Mutating a nanobody against the sulfur carrier subunit of molybdopterin synthase

The target is the molybdopterin synthase sulfur carrier subunit from Arabidopsis.

Target sequence: MDKEVTKIESDDTSSVEIKVLLFARARELTGVPDLTLKMPSGSTTQKCLDELVLKFPSLEEVRSCVVLALNEEYTTDSAIVQHRDELAIIPPISGG

Starting nanobody, numbered sequentially like the target: QVQLVESGGGLAKPGGSLRLSCVATGTFLNIVRMGWYRQAPGKDRELVAEILSDGSTYYADSVKGRFTISRDDAKNAVYLQMSDLKSEDTAVYYCNIEDSPDYGVIINPIDYWGQGTRVTVSS

A model of the two together, with the target as the first chain:
Amino acid sequence: MDKEVTKIESDDTSSVEIKVLLFARARELTGVPDLTLKMPSGSTTQKCLDELVLKFPSLEEVRSCVVLALNEEYTTDSAIVQHRDELAIIPPISGG
Amino acid sequence: QVQLVESGGGLAKPGGSLRLSCVATGTFLNIVRMGWYRQAPGKDRELVAEILSDGSTYYADSVKGRFTISRDDAKNAVYLQMSDLKSEDTAVYYCNIEDSPDYGVIINPIDYWGQGTRVTVSS
């Protein structure tokens, strides 16, 4: 009767919710202009993008060429997102 | 049908305390967050405090250290303990619950709002 107890994630005590703004091809590929993304506290913009591609595989098309902005300032893939931040996903203008 | 009923507002003196309550009736998909907003006359509604489904809490800078949000999931209730009240806390306080069929990626949230409870802080 004493089965091994599978350890569940230890302490998931903190998360953040951010608003993701989707522009141009990213908006077309997802079908929405924005969404809210729940992430563990301490998540980077790269992890946010990884999660978005997981949920919307079509975003793989533009993943490597998008520019990111956090709260209207261009940022890198290593910036830490905070609760209620706005992360903009900005692909380049396509040739057609 | 979902209904949110706030209570606990009223008149307080500076330095005083009030406890706001919000009790929800109805069926929810996944409550992603619960919170309190306030609106003073002639001003935009502003976030005061919110509590996420995992218990994480966030506060406006103007209320940190004075207000405490909590929830009781058995009652679908959210509370705001207000201490050290100031005249600038005078406003109508609104309860908000965000519900969603989605988890993690929220595209079509449903926001429910109460009718508000008035808090007046004056000497």

All complexes described here are computer models, and the binding outcomes drawn from them are predictions, not measurements.

The first candidate applies L52F/G104A to the starting nanobody, which serves as the template, the best design so far. Predicted affinity falls sharply, and no reliable binding pose emerges. In the template, Leu52 of CDR2 rests against the target's Glu17 and His83, while Gly104 of CDR3 forms a main-chain hydrogen bond with the target's Lys38. Both side chains grow, which could disturb either contact, and their effects cannot be separated.

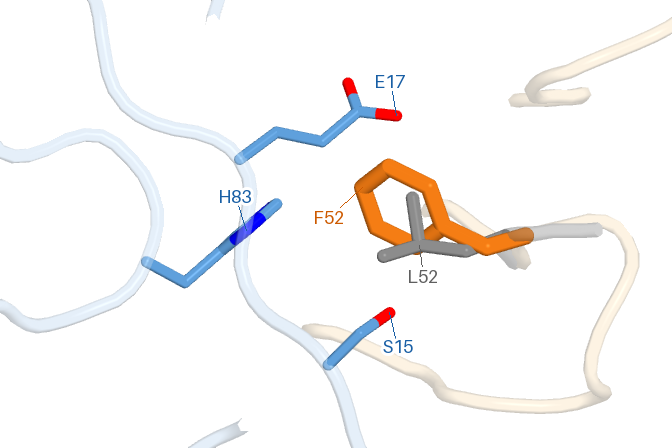
L52F laid onto the template's pose near target Ser15, Glu17 and His83, with the old side chain gray, the new one orange and target residues blue. Throughout, dashed lines are the polar contacts of just the one model drawn; the discussion ignores those that don't recur across predictions.

D54A/Y58L, both in CDR2, is expected to reduce affinity greatly, and leaves the complex uncertain. The binder's Asp54 hydrogen-bonds to target Ser15, and its Tyr58 bonds to that serine's backbone while lying against target His83. Alanine and leucine offer no side-chain hydrogen bonds, and leucine also lacks a flat ring, so this edge of the interface may lose polar contacts and packing together.

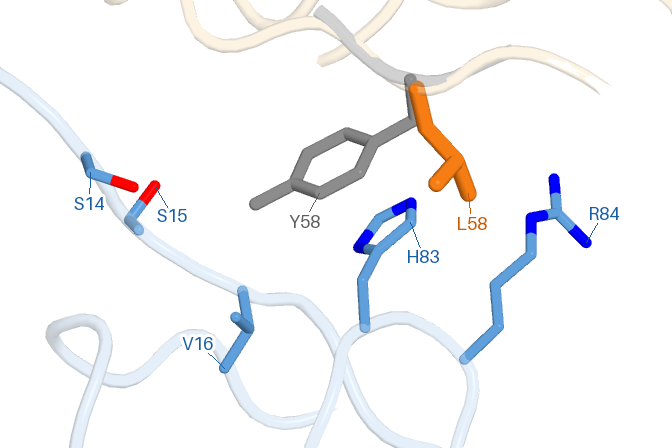
Y58L superimposed on the template's pose, with target Ser14, Ser15, Val16, His83 and Arg84.

With L52Y/D54E/Y103D, predicted affinity decreases steeply and the binder cannot be placed with confidence. Tyrosine puts a larger group where Leu52 meets target Glu17 and His83. Glutamate keeps the charge of Asp54 but extends it by one carbon, possibly spoiling the hydrogen bond to target Ser15. Tyr103 in CDR3 only grazes target Lys38, so it has little direct contact to lose.

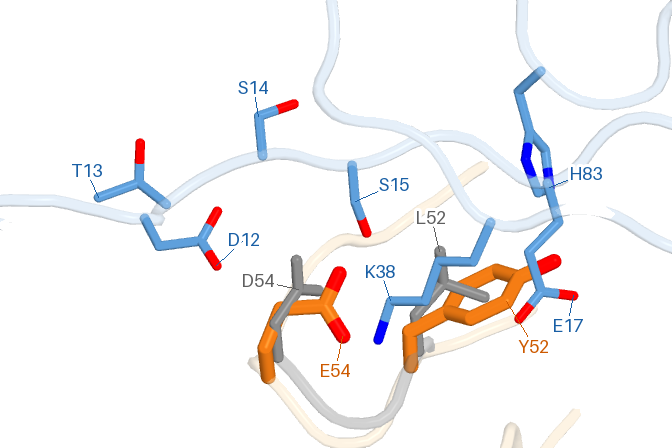
L52Y and D54E on the template's pose, with target Asp12 to Ser15, Glu17, Lys38 and His83.

The candidate E50I/S56Y/Y103F shows a large fall in predicted affinity, with no dependable pose. Glu50 in CDR2 forms a salt bridge with target Arg84 and a hydrogen bond with His83, neither of which isoleucine can supply. Tyrosine also replaces the small Ser56, which bonds to the backbone of target Ser15. These changes look more disruptive than removing a hydroxyl from the peripheral Tyr103, though none is tested alone here.

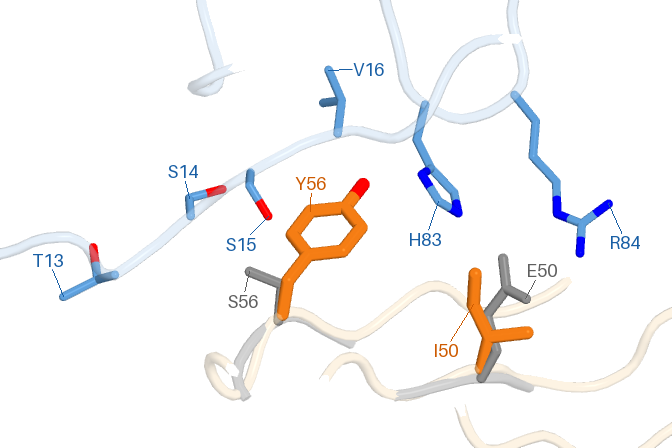
S56Y and E50I overlaid on the template's pose, with target Thr13 to Val16, His83 and Arg84.

For R33I/S53D, predicted affinity rises. Arg33 in CDR1 sits near the like-charged target Arg84, whereas isoleucine packs against target Glu17. In CDR2, the hydrogen bond from Ser53 to target Lys38 becomes a salt bridge from aspartate, a natural partner for lysine. The binder also shifts: its Val32 and Val105 engage Lys38 and its Glu98 pairs with Arg84, while its Tyr37 and Leu47 leave Arg84 and Leu52 leaves Glu17. With so much moving, neither mutation can claim the gain. Both enter the template.

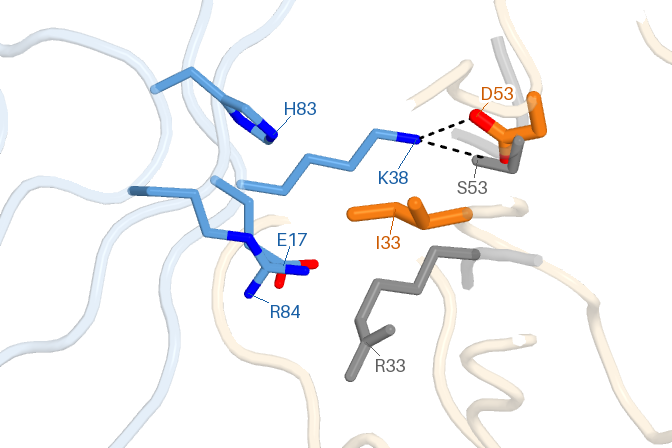
R33I and S53D with target Glu17, Lys38, His83 and Arg84.

V32I/E50I/I106L is expected to reduce affinity substantially, and the model settles on no clear pose. In this template, Val32 of CDR1 lies against target Lys38, and Ile106 of CDR3 against target Leu37 and Lys55. Their replacements stay hydrophobic but differ in size or branching. Glu50 again loses the carboxylate that holds target His83 and Arg84, a plausible common cause with the earlier E50I candidate.

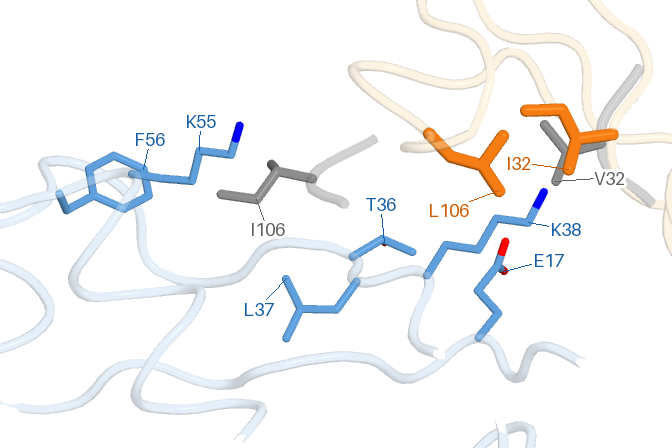
I106L and V32I on the template's pose, with target Glu17, Thr36, Leu37, Lys38, Lys55 and Phe56.

Predicted affinity increases with Y103P/G104Y/I110K, all in CDR3. Gly104 only brushes target Lys38 in the template, but Tyr104 packs against it and makes a main-chain hydrogen bond to it. An aromatic ring suits the long hydrocarbon stem of lysine. Pro103 makes little contact, though it may stiffen the loop, and Lys110 makes no lasting contact. As the pose shifts, the binder's Val105 trades its bond to Lys38 for packing on target Leu35 and Lys55, and its Leu47 returns to target Arg84. The Val32 packing and Glu98 salt bridge are lost. All three mutations are carried forward, their individual shares unknown.

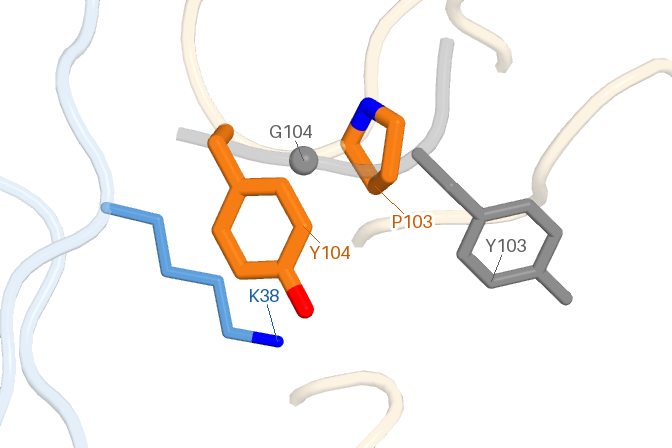
G104Y and Y103P beside target Lys38.

V32D/D53N/I106V brings a steep fall in predicted affinity, without a trustworthy pose. Asparagine removes the charge with which Asp53 pairs with target Lys38, and aspartate at binder position 32 may be repelled by the nearby target Glu17. Ile106, which now packs on target Thr36 and shares a main-chain hydrogen bond with it, loses a carbon. Any of these could contribute.

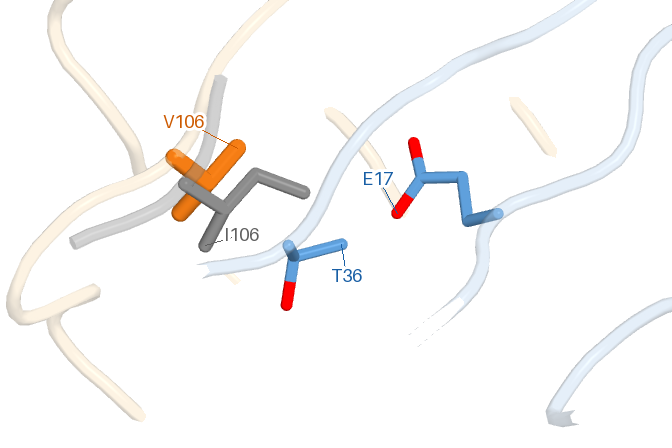
I106V with target Glu17 and Thr36.

In the candidate Y58D/Y104F, predicted affinity decreases greatly and the pose is unresolved. Aspartate removes the ring that Tyr58 lays against target His83 and is probably too short to preserve its bond to the target's Ser15 backbone. Phenylalanine at binder position 104 could in principle keep both the packing and the main-chain bond to target Lys38, making Y58D the likelier cause.

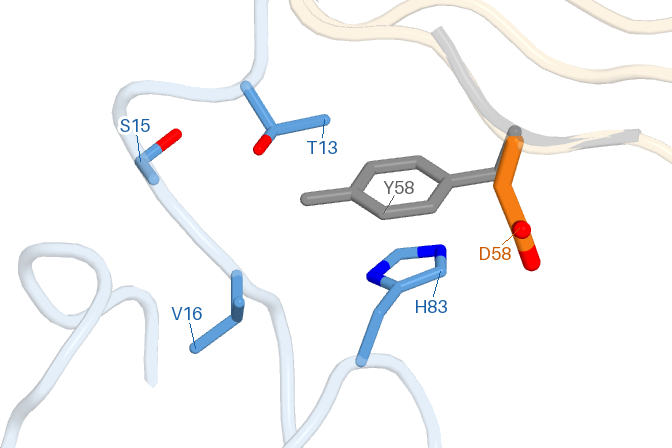
Y58D placed on the template's pose, with target Thr13, Ser15, Val16 and His83.

L52G/Y104W/I106T is expected to reduce affinity severely, and yields no convincing complex. Glycine strips away the side chain that Leu52 sets against target Glu17. Tryptophan enlarges the ring beside target Lys38, and threonine puts a smaller, polar group where Ile106 covers target Thr36. Three packing contacts are altered at once, so the loss cannot be assigned.

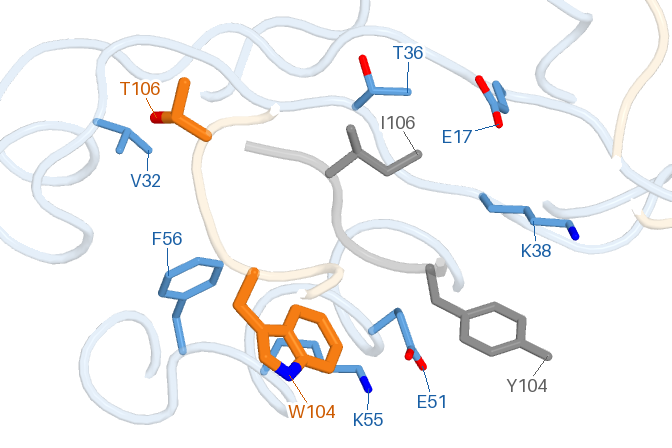
Y104W and I106T on the template's pose, with target Glu17, Val32, Thr36, Lys38, Glu51, Lys55 and Phe56.

With I33P/G55M/Y58W, predicted affinity falls a long way, and the binder's placement is uncertain. Proline replaces the isoleucine resting on target Glu17 and constrains the backbone. Gly55 has no stable contact with the target, but its flexibility may help CDR2 turn. Tryptophan remains aromatic, yet may be too broad for the space Tyr58 occupies by target Ser15 and His83.

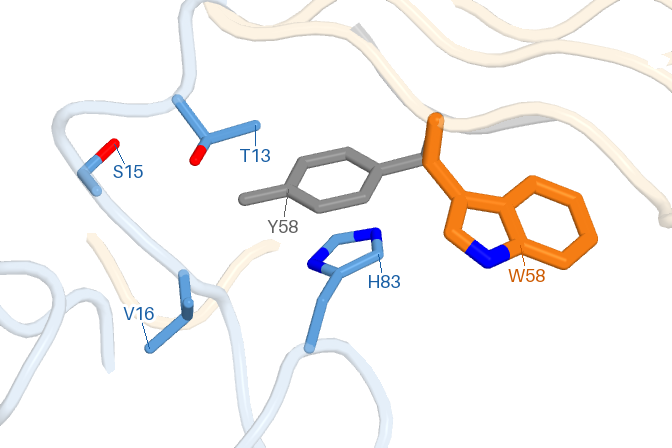
Y58W superimposed on the template's pose, with target Thr13, Ser15, Val16 and His83.

The single mutation I33R restores the starting residue and is expected to enhance affinity. Where isoleucine only packs against target Glu17, arginine forms a salt bridge with it, apparently outweighing the continued closeness of target Arg84. This suggests that the earlier gain from R33I/S53D owed more to Asp53, although CDR3 has changed in between. Arg33 joins the template.

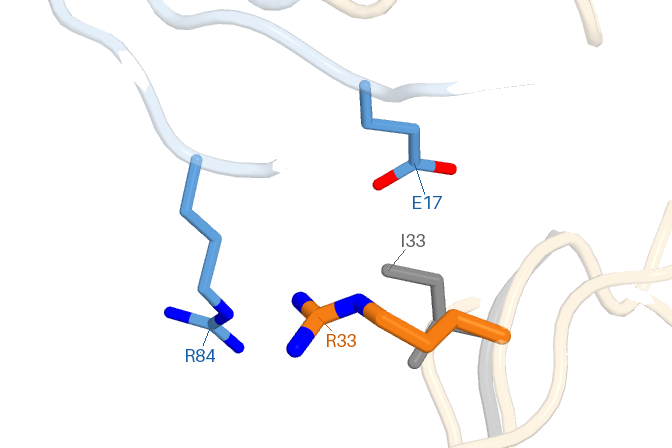
I33R with target Glu17 and Arg84.

V105R, in CDR3, causes a large decrease in predicted affinity. Val105 nestles against target Leu35, Lys55 and Phe56, a largely nonpolar surface. Arginine abandons it to pair with target Glu17 and lie on Thr36, and the pose shifts. New contacts appear, including a salt bridge from the binder's Asp54 to target Lys38, but its Tyr104 and Tyr58 lose their hydrogen bonds to the target backbone. The added salt bridges seem poor compensation for the lost fit.

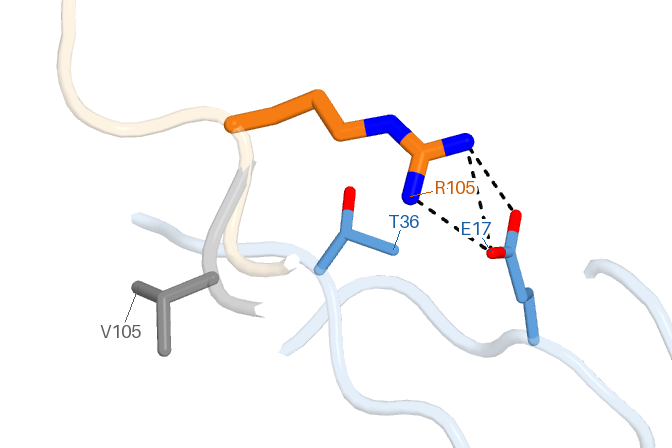
V105R with target Glu17 and Thr36, the template laid onto the new pose.

When I106T is made alone, predicted affinity falls sharply. Threonine keeps the main-chain hydrogen bond to target Thr36 but loses isoleucine's packing on that residue. Nearby, the binder's Val105 loses touch with target Phe56, while its Ile107 picks up target Val32. The backbone bond evidently is not enough, and the larger nonpolar side chain probably helps seat this stretch of CDR3.

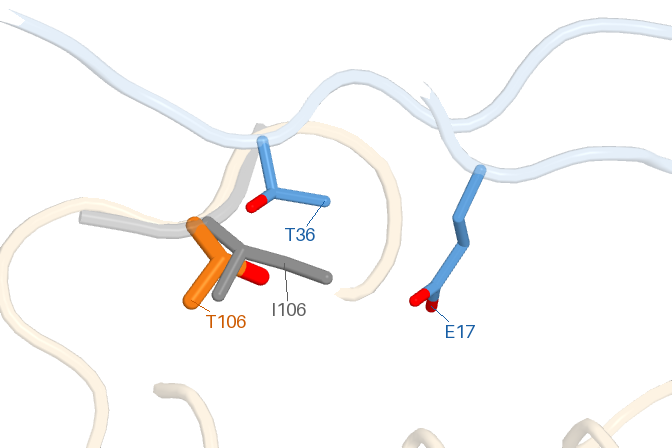
I106T with target Glu17 and Thr36.

D53N/T57S/V105R is expected to reduce affinity heavily, with no credible pose. It removes the salt bridge from Asp53 to target Lys38 and again takes Val105 away from target Leu35, Lys55 and Phe56. Thr57 in CDR2 has no persistent contact to lose. Given its effect alone, V105R could account for the result.

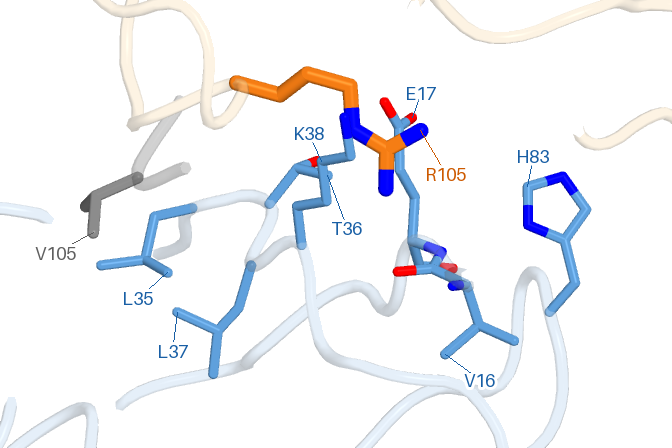
V105R on the template's pose, with target Val16, Glu17, Leu35 to Lys38 and His83.

For D53W/T57Y/I107E, predicted affinity decreases greatly, and the modeled complex is unreliable. Tryptophan cannot replace the charge that Asp53 presents to target Lys38, and glutamate puts a charge where Ile107 of CDR3 touches the nonpolar target Leu35. Both look like poor chemical matches. Thr57 makes no regular contact, so the template says little about tyrosine there.

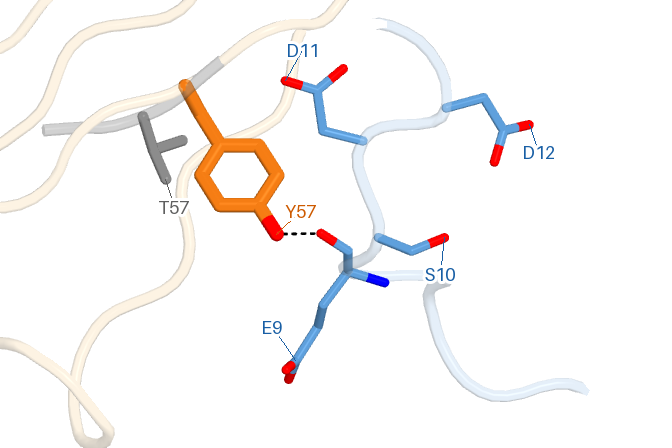
T57Y with target Glu9, Ser10, Asp11 and Asp12.

With L29D/Y58F/E98V, predicted affinity rises. Phe58 gives up tyrosine's hydrogen bond to the target's Ser15 backbone, but keeps the contact with His83 and adds packing on Thr13 and Val16, while the binder's Leu52 loses its contact with His83. The ring thus appears more important than the hydroxyl. In CDR3, Val98 makes no lasting contact but removes a negative charge near target Glu17, plausibly easing repulsion. Position 29 in CDR1 stays clear of the target before and after. The three mutations pass into the template together, with none isolated.

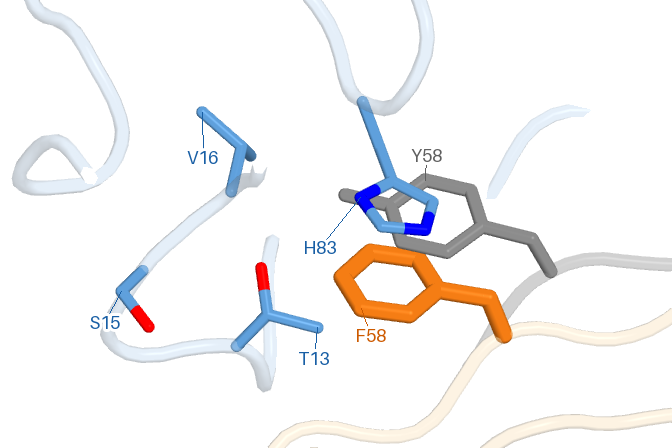
Y58F with target Thr13, Ser15, Val16 and His83.

L52Y on its own is expected to reduce affinity by a wide margin. Leu52 fits against target Val16 and Glu17, whereas tyrosine hydrogen-bonds to Glu17 and packs on it and His83. The pose shifts, and although the binder's Ile107 reaches target Phe56, its framework residues Tyr37 and Leu47 both lose target Arg84. The larger ring may lever the binder away from these contacts, consistent with the earlier candidates that put an aromatic residue here.

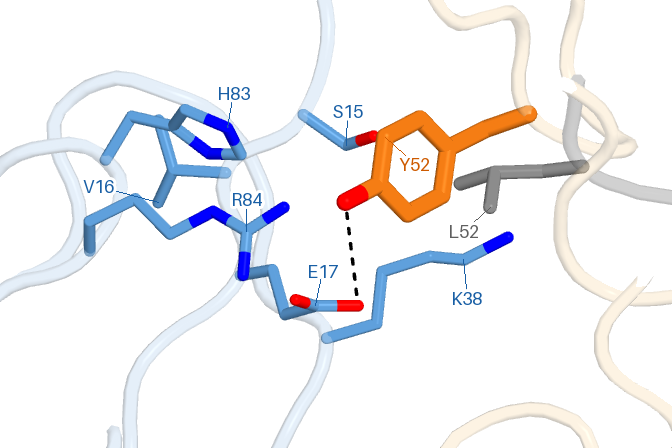
L52Y with target Ser15, Val16, Glu17, Lys38, His83 and Arg84.

E50Q produces a large fall in predicted affinity, and no pose can be assigned with confidence. Glutamine is close to glutamate in size and can still form hydrogen bonds, but it cannot make Glu50's salt bridge with target Arg84. Together with the two E50I candidates, this points to the negative charge as what matters beside target His83 and Arg84.

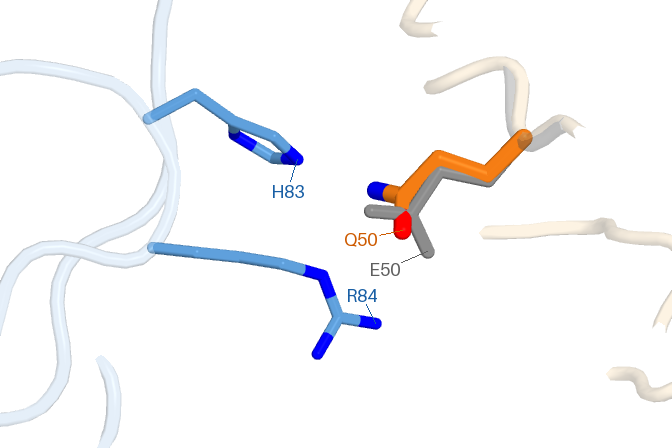
E50Q overlaid on the template's pose, with target His83 and Arg84.

The best design overall is the template carrying L29D/S53D/Y58F/E98V/Y103P/G104Y/I110K relative to the start. Its predicted affinity is far higher than that of the starting nanobody, and its interface is modeled with confidence.

Final sequence: QVQLVESGGGLAKPGGSLRLSCVATGTFDNIVRMGWYRQAPGKDRELVAEILDDGSTFYADSVKGRFTISRDDAKNAVYLQMSDLKSEDTAVYYCNIVDSPDPYVIINPKDYWGQGTRVTVSS

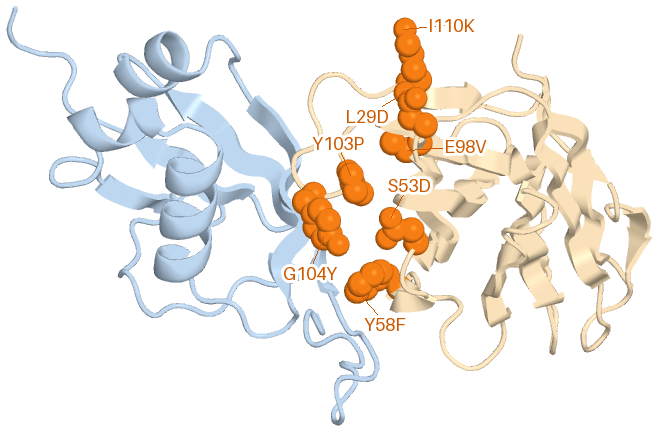
The whole final complex, with the target pale blue, the binder pale orange and side chains that differ from the start as orange spheres.

The predictions favor a binder that answers three target charges: Glu50 opposite Arg84, Asp53 opposite Lys38 and Arg33 opposite Glu17. Single mutations support the roles of Glu50 and Arg33, while the case for Asp53 rests on combinations. The binder's Tyr37 and Leu47 add to the hold on Arg84, and its small polar Asp54 and Ser56 hydrogen-bond to the target around Ser15.

Around these polar contacts, the models favor closely sized packing groups: leucine at binder position 52 against target Val16 and Glu17, and phenylalanine at 58 against Thr13, Val16 and His83. CDR3 does best with main-chain bonds to target Thr36 and Lys38, tyrosine at 104 along Lys38, and nonpolar Val105, Ile106 and Ile107 across target Leu35, Thr36, Lys55 and Phe56. The changes to avoid are neutralizing Glu50, putting a ring at 52, placing charged or polar side chains at 105 or 106 and, less certainly, keeping an acid at 98 near target Glu17. A new salt bridge or hydrogen bond is not expected to help when it displaces the packing and contacts already in place.